Shaping a nanobody against a nematode MANF homolog

A phenylalanine sits on a helix of the target, offering its aromatic ring amid charged and polar neighbors. The target is the mesencephalic astrocyte-derived neurotrophic factor (MANF) homolog from Rhabditida, and the binder is a nanobody of 121 residues.

Target sequence: MLAGFAALLLIAGSALAQQKPCEVCVKVLTDAMAKVPEAEKSKPDSITKVIREHCKDTRNKDHKFCFYIGALPESATSIMVDVSKPLSWSMPPEKVCEKLKAKDAQICELKYDKPLDWKNIDLKKMRVKELKNILNEWGEVCKGCTEKSEFVKKIEELKPKYVKEEL

Starting nanobody: QVQLVESGGGLVQAGGSLRLSCAASGYTSGIDIMGWFRQAPGKEREGVAAMDTESGKRLYADSVKGRFTISRDKGKNTVYLQMDSLKPEDTATYYCAAIFFRGRSGLTIHWGQGTQVTVSS

Predicted complex (target, then binder):
């Protein structure tokens, strides 16, 4: 009389974010479009203005992407029409970035620096310079350290403070 | 601090060629873009060509595309601008630039002193 459903409680754990095609392009355009008022989302000129203002506040790879598309005053050329016009047609950033890749593949070759893979890392095999960079990113100093093993030990002691959640 | 020294400017007939050089010295390890800008009398300084020092990506203003080529001598921190099929409207002071993407929404540009290019008709 009762068909027993085995309710599969598979909460697929949130997978670590995987590298997306054109990841820098997609992120910058997604973030910029979130700043466009709804009433302006069909207007290419309004989108261009918002992207340019957004680009002023970008850093590192995001700023490089902005330079590439002509969104900075210092850019040598501009392809902003090829960005803003499809966006004004409600084309999602992923598709806009694919179209840009067809014109210039290097636009989609920008990638964020990968975070260290803390699960598989072997600090003892890293160079002292790389170990110092980890500490510098944390704002930490290995006072009195001269040997690699001292840097490794310091990083291991600090790891619980700075390396969280995904593990 | 980075230092930039341009050379190769001069007077040339329309249709002729010039090769500009820019040698970067000093603190060069953080340069994101090496590029060329130009400024004609009474006009704003404008980008002409740029090269990303990491990826090697090259960017050109539409007015020079197909006529100008930016290139780099990797081992010597020198960038070149090969200028072919020159036109009178290419007449300007040409500046080398080193661009750093740093800090909050800002970029830092270091400029060379400029080299004059004059294209006679």
């Amino acid at each position: 009389m009762l068909a027993g459903f085995a309710a599969l409680l598979l909460i697929a754990g949130s997978a670590l974010a995987q590298q997306k095609p054109c990841e820098v392009c997609v992120k910058v355009l997604t973030d910029a479009m979130a700043k466009v008022p709804e009433a302006e989302k069909s207007k290419p000129d309004s989108i261009t203005k918002v992207i340019r203002e957004h680009c002023k506040d970008t850093r590192n790879k995001d700023h490089k992407f902005c330079f590439y598309i002509g969104a900075l005053p210092e850019s040598a050329t501009s392809i902003m029409v090829d960005v803003s016009k499809p966006l004004s047609w409600s084309m999602p950033p992923e598709k806009v970035c694919e179209k840009l890749k067809a014109k210039d593949a290097q636009i989609c070759e920008l990638k964020y620096d990968k975070p260290l893979d803390w699960k598989n890392i072997d600090l003892k095999k890293m160079r002292v310079k790389e170990l110092k960079n980890i500490l510098n990113e944390w704002g930490e100093v290995c006072k009195g350290c001269t040997e690699k093993s001292e840097f490794v030990k310091k990083i291991e002691e600090l790891k619980p403070k700075y390396v969280k959640e995904e593990l | 601090q980075v230092q930039l020294v341009e050379s190769g400017g001069g007077l040339v007939q329309a249709g002729g060629s010039l090769r500009l050089s820019c040698a970067a010295s000093g603190y060069t390890s953080g340069i994101d873009i090496m590029g060329w800008f130009r400024q004609a009398p009474g006009k704003e300084r404008e980008g002409v060509a740029a090269m990303d020092t990491e990826s090697g990506k090259r960017l050109y203003a539409d007015s020079v595309k197909g006529r100008f080529t930016i290139s780099r001598d990797k081992g010597k921190n020198t960038v070149y601008l090969q200028m072919d099929s020159l036109k009178p409207e290419d007449t300007a002071t040409y500046y080398c630039a080193a661009i750093f993407f740093r800090g909050r929404s800002g970029l830092t540009i270091h400029w060379g002193q400029g080299t004059q290019v004059t294209v006679s008709s």

That phenylalanine is F67, and the nanobody's three binding loops (CDR1, CDR2 and CDR3) all meet it. Numbering runs sequentially along each chain, with no antibody scheme. Nothing here is measured in a lab: the structures are predictions, and each effect is judged from the computed interface. Each mutant is made from, and compared with, the best sequence so far, called the working design.

The first mutant is I99V, which shortens a CDR3 isoleucine resting on the target's F67. It is predicted to bind much more weakly, and no reliable pose emerges. Valine is just one carbon smaller, so a close fit against the ring probably matters here.

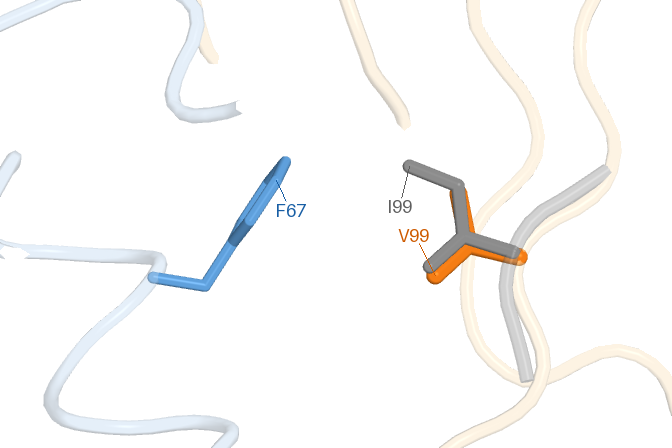
I99V beside target F67, with the old side chain gray, the new one orange and the target blue. In every panel, a dashed line is a polar contact in that particular model; the discussion ignores those that don't recur across predictions.

G106L adds a side chain to a CDR3 glycine that only grazes the target's K56 and H63. Predicted binding is reduced. The leucine makes a backbone hydrogen bond to H63, a gain that does not explain the decline.

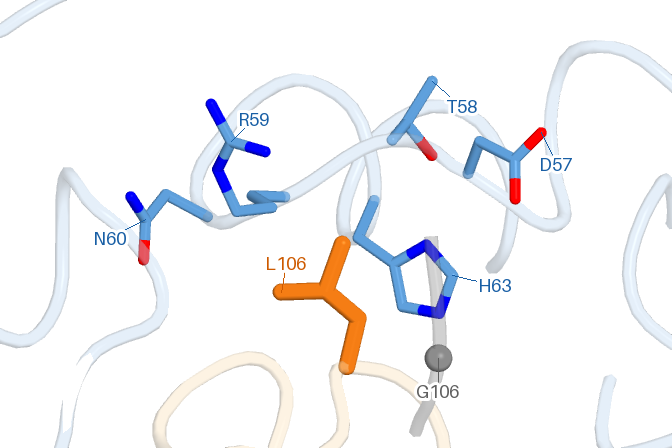
G106L with target D57, T58, R59, N60 and H63.

I33L changes the branching of a CDR1 residue lying against target F67. This mutant is predicted to bind more weakly. Leucine still reaches the ring, but in CDR2, A50 leaves it, E54 loses its salt bridge to target K64, and S55 its hydrogen bond to target Y68. The altered shape may unsettle the neighboring loop.

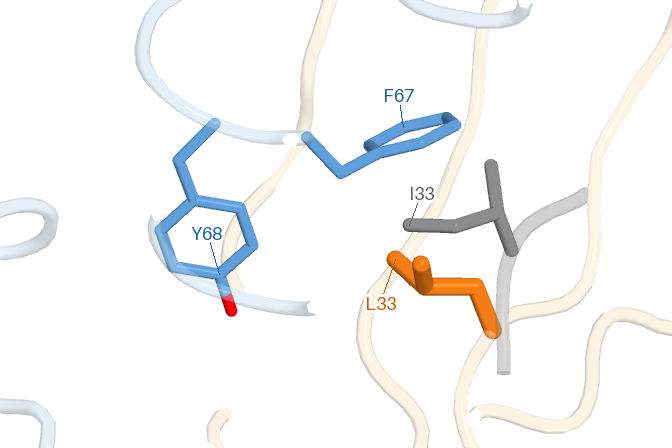
I33L with target F67 and Y68.

I99V/L107M combines the shortened contact to target F67 with a swap of a CDR3 leucine that leans on target E74. Predicted binding is greatly reduced, and the nanobody cannot be placed with confidence. I99V does this alone, so little can be learned about the methionine.

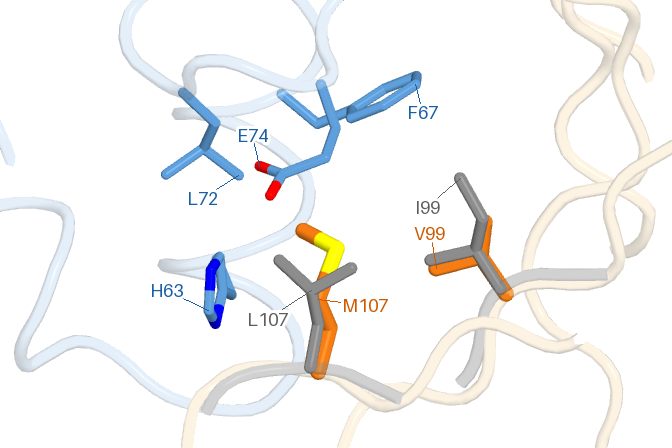
I99V/L107M laid onto the working design's pose, with target H63, F67, L72 and E74.

I33Y/I109F puts aromatic rings in place of isoleucines touching the target's F67 and E74, respectively. The pair is predicted to bind more weakly. Both rings keep those partners, but the pose shifts: the nanobody's D32 and D52 stop packing against target K64, and its F37 leaves E74. Extra bulk at either site could be responsible.

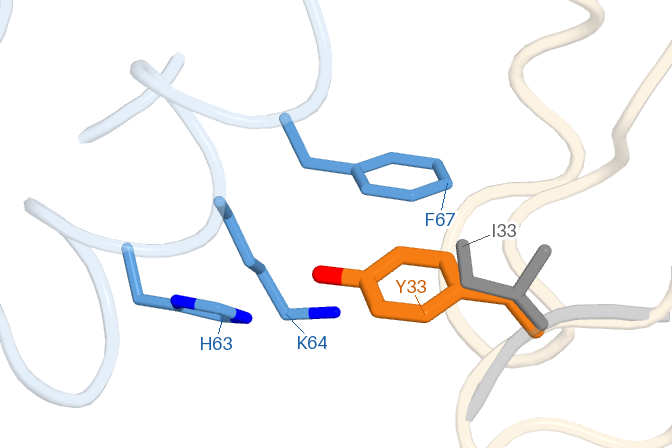
I33Y with target H63, K64 and F67.

D52E/F101Y alters two well-connected residues. In CDR2, D52 forms a salt bridge with target K64 and a hydrogen bond with target Y68, while CDR3's F101 covers target H63, K64 and F67. Predicted binding is sharply reduced, with no dependable pose. The longer acid or the added hydroxyl may not fit, but the two cannot be separated.

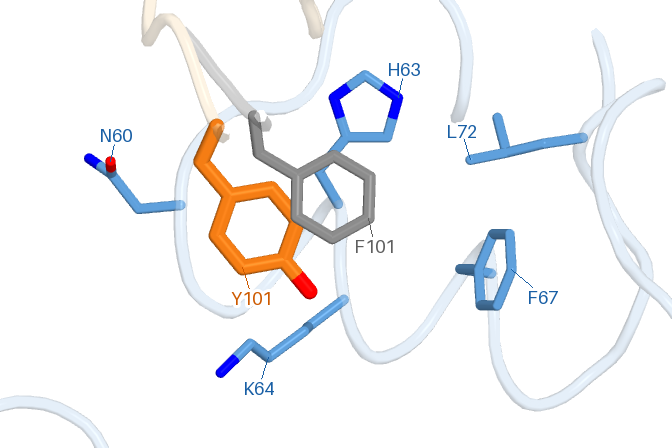
F101Y laid onto the working design's pose, with target N60, H63, K64, F67 and L72.

S105G removes a CDR3 side chain that has no lasting contact with the target. Predicted binding is essentially unchanged. Glycine finds no partner either, and the starting sequence remains the working design.

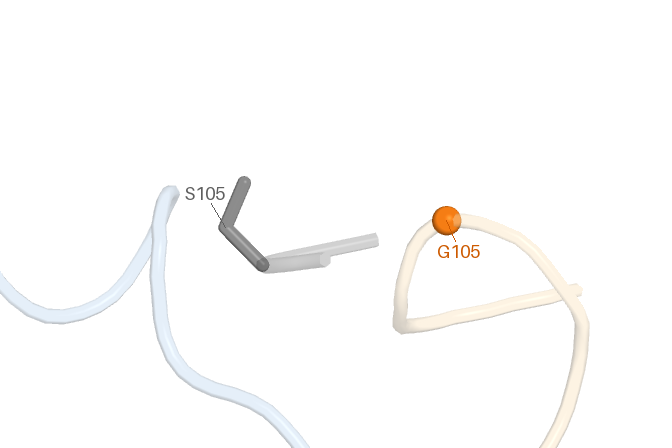
S105G, with no target residue near enough to draw.

K57Y replaces a CDR2 lysine that lies along the target's Y68 and Q106 and forms a salt bridge with its D104. The mutant is predicted to bind much more weakly. Tyrosine keeps those neighbors, adds target I107 and trades the salt bridge for a hydrogen bond. Despite touching more, the rigid ring may be too bulky here.

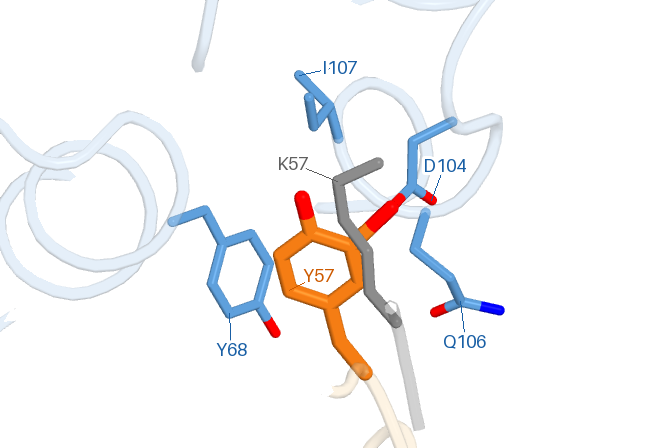
K57Y with target Y68, D104, Q106 and I107.

R102Y swaps a CDR3 arginine that has no steady partner. Predicted binding is improved, and this becomes the working design. The tyrosine settles against target K132, N136 and V141 and hydrogen bonds to the backbone of C142. The nanobody's D32 and E54 gain salt bridges to target K129, and its F101 backbone bonds to N136, though some contacts with target K64, E74 and T77 go. The ring appears to recruit a second patch of the target.

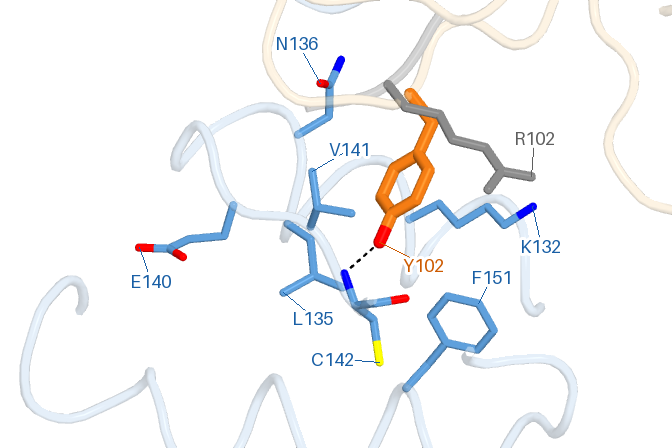
R102Y with target K132, L135, N136, E140, V141, C142 and F151.

S29Q lengthens a CDR1 serine that brushes target K132. Predicted binding is greatly reduced. Glutamine hydrogen bonds to target N136, but the nanobody's F101 loses its own bond there, and the salt bridges to target K129 disappear as binder D32 turns to target K64. The new bond seems to displace a better arrangement.

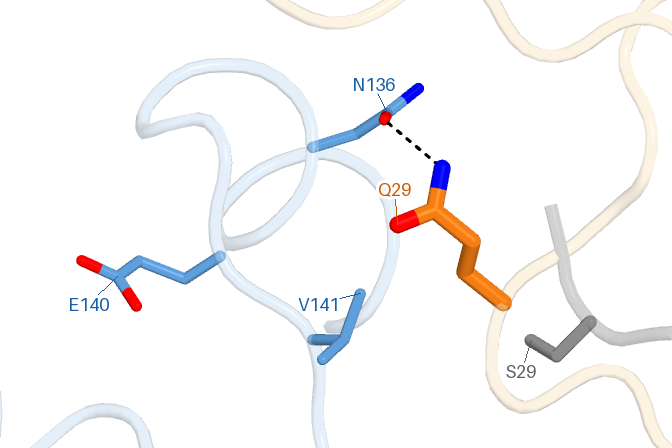
S29Q with target N136, E140 and V141.

R58H/Y102T changes a CDR2 arginine at the fringe of target Q106, along with the tyrosine on the second patch. The mutant is predicted to bind more weakly. Histidine stays peripheral, threonine only skims target N60, and the salt bridges to target K129 are lost. Removing the ring is the likelier cause, though neither swap is tested alone.

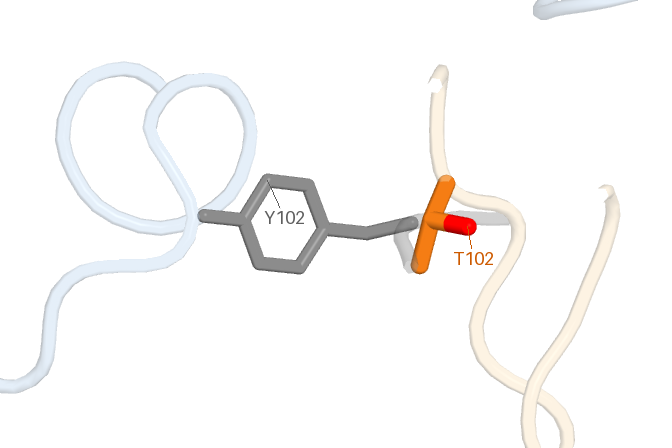
Y102T, with no target residue near enough to draw.

K57F/G106I replaces the lysine paired with target D104 and a glycine lightly touching target R59, H63 and N136. Predicted binding is strongly reduced. Phenylalanine lies against target Y68, Q106 and I107, isoleucine has no stable contact, and the nanobody's Y102 loses its bond to target C142. The result echoes K57Y, but either swap could contribute.

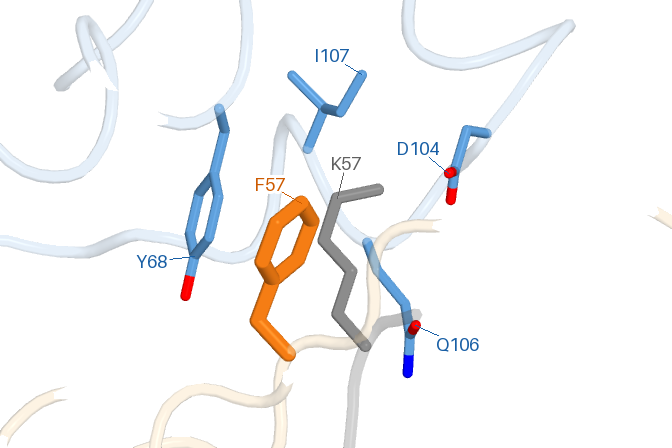
K57F with target Y68, D104, Q106 and I107.

K57T puts a short polar residue in place of that same lysine beside target Y68, D104 and Q106. It is predicted to bind more tightly and joins R102Y in the working design. Threonine keeps Y68 and Q106 without the salt bridge. In CDR1, Y27 now meets target F151, and the backbones of G30 and I31 bond to target K132 and K129, while the K129 salt bridges and binder Y102's packing against K132 go. A compact residue at 57 may let the nanobody settle differently, suggesting that the rings' trouble is size more than lost charge.

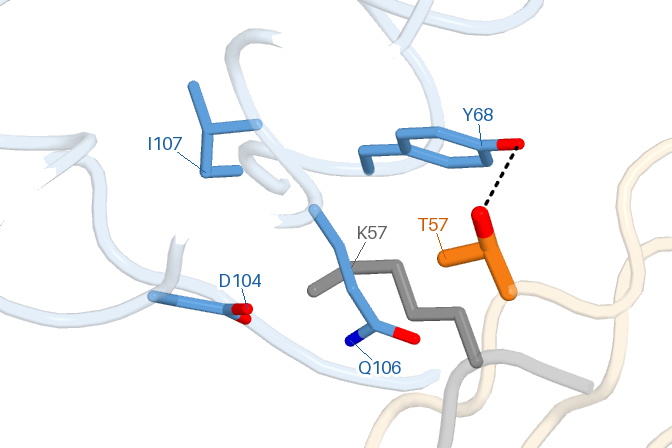
K57T with target Y68, D104, Q106 and I107.

G106M gives a long, flexible side chain to the glycine that now just grazes target H63. Predicted binding is about the same, and the swap is not kept. Methionine only skims target H63 and V141, probably too lightly to matter.

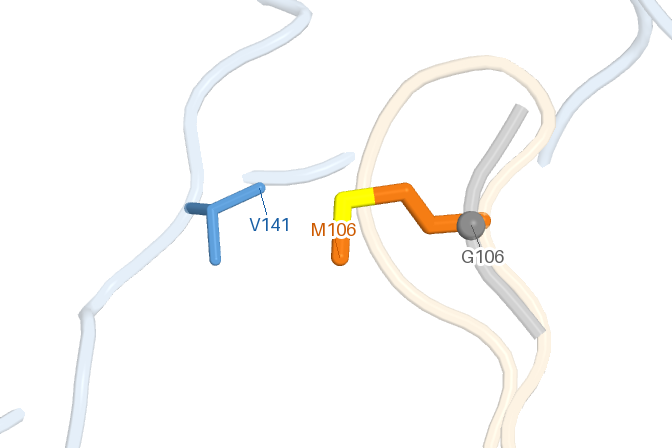
G106M with target V141.

F101M replaces the ring covering target H63, K64 and F67, at a position whose backbone bonds to target K132 and N136. This leaves predicted binding essentially unchanged, and the working design stays. Methionine retains all but the H63 contact, so an aromatic ring seems dispensable.

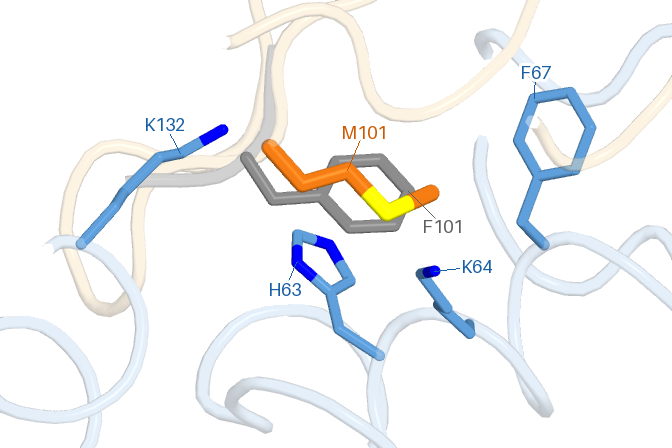
F101M with target H63, K64, F67 and K132.

Y27F/G103T takes the hydroxyl from a CDR1 tyrosine resting on target T146 and F151, and enlarges a CDR3 glycine whose backbone bonds to target N136. The mutant is predicted to bind much more weakly. Neither new residue holds those contacts, and the nanobody's I31, F101 and Y102 also lose links to the second patch. Either swap might be loosening this whole side.

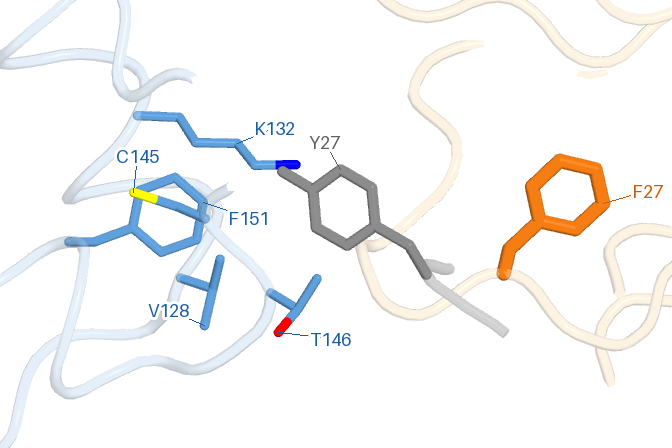
Y27F with target V128, K132, C145, T146 and F151.

F101M/G106M makes both methionine swaps at once, at the ring over target H63, K64 and F67 and at the glycine near H63. Predicted binding is improved, and both enter the working design. M101 lies on H63 and K64 and keeps its backbone bonds, while M106 now rests against target V141. Between them, the nanobody's S105 meets H63 and hydrogen bonds to target T58 and the backbone of C55. Since neither swap helps alone, they probably reshape CDR3 together.

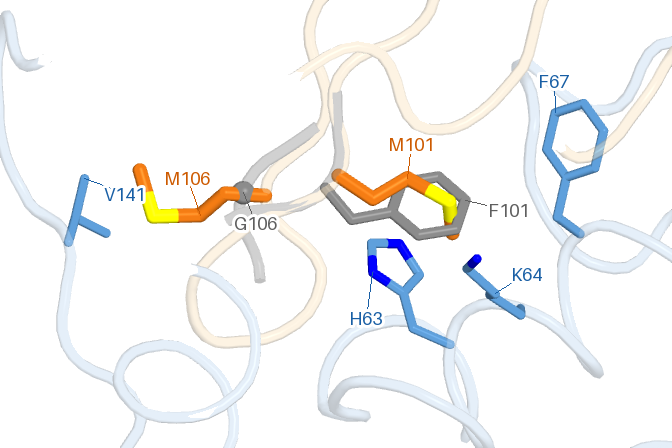
F101M/G106M with target H63, K64, F67 and V141.

I31Y/G103T changes residues whose backbones bond to target K129 and N136, respectively. Predicted binding is greatly reduced. Neither stays in steady contact, and the nanobody also loses links from Y27 to target T146 and from D32 and M101 to target K132. G103T appears in both mutants that pair it with a CDR1 swap, hinting that the loop needs glycine's flexibility, but it is never isolated.

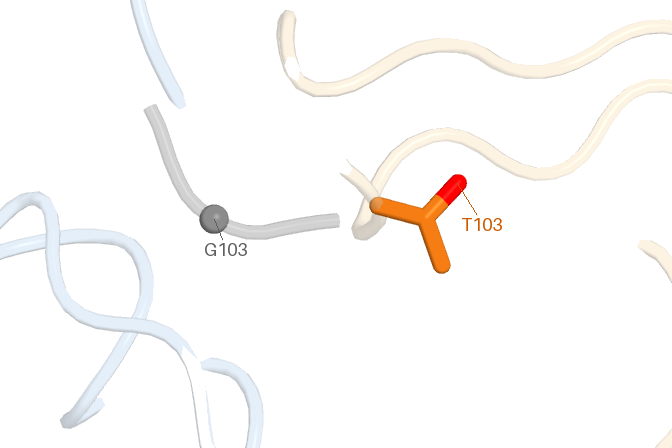
G103T, with no target residue near enough to draw.

The best design overall is K57T/F101M/R102Y/G106M. It is predicted to bind much more tightly than the starting nanobody, with a confidently modelled interface.

Final nanobody: QVQLVESGGGLVQAGGSLRLSCAASGYTSGIDIMGWFRQAPGKEREGVAAMDTESGTRLYADSVKGRFTISRDKGKNTVYLQMDSLKPEDTATYYCAAIFMYGRSMLTIHWGQGTQVTVSS

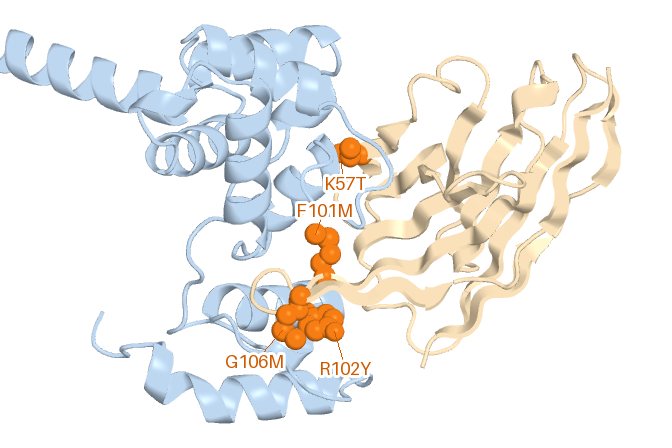
The final complex, with the target pale blue, the nanobody pale orange and the side chains of K57T/F101M/R102Y/G106M as orange spheres.

The predictions favor a binder that spans two patches of this target. On the first, target F67 suits closely fitted aliphatic side chains, supplied by the nanobody's I33, L59 and I99. Target K64 pairs with the acids at binder positions 52 and 54, and target Y68 with hydrogen bonding groups at 52 and 55. At binder position 57, compact threonine is preferred to lysine or a ring.

On the second patch, the predictions favor a tyrosine at binder position 102 against target V141, with binder Y27 on target F151 and the CDR1 and CDR3 backbones free to bond to target K129, K132 and N136. Flexible methionines at binder positions 101 and 106 help as a pair. The changes to avoid in the nanobody are shortening I99, reshaping I33, putting glutamine at 29 and placing an aromatic ring at 57. With less certainty, the predictions also favor leaving its Y27, I31, D52 and G103 as they are.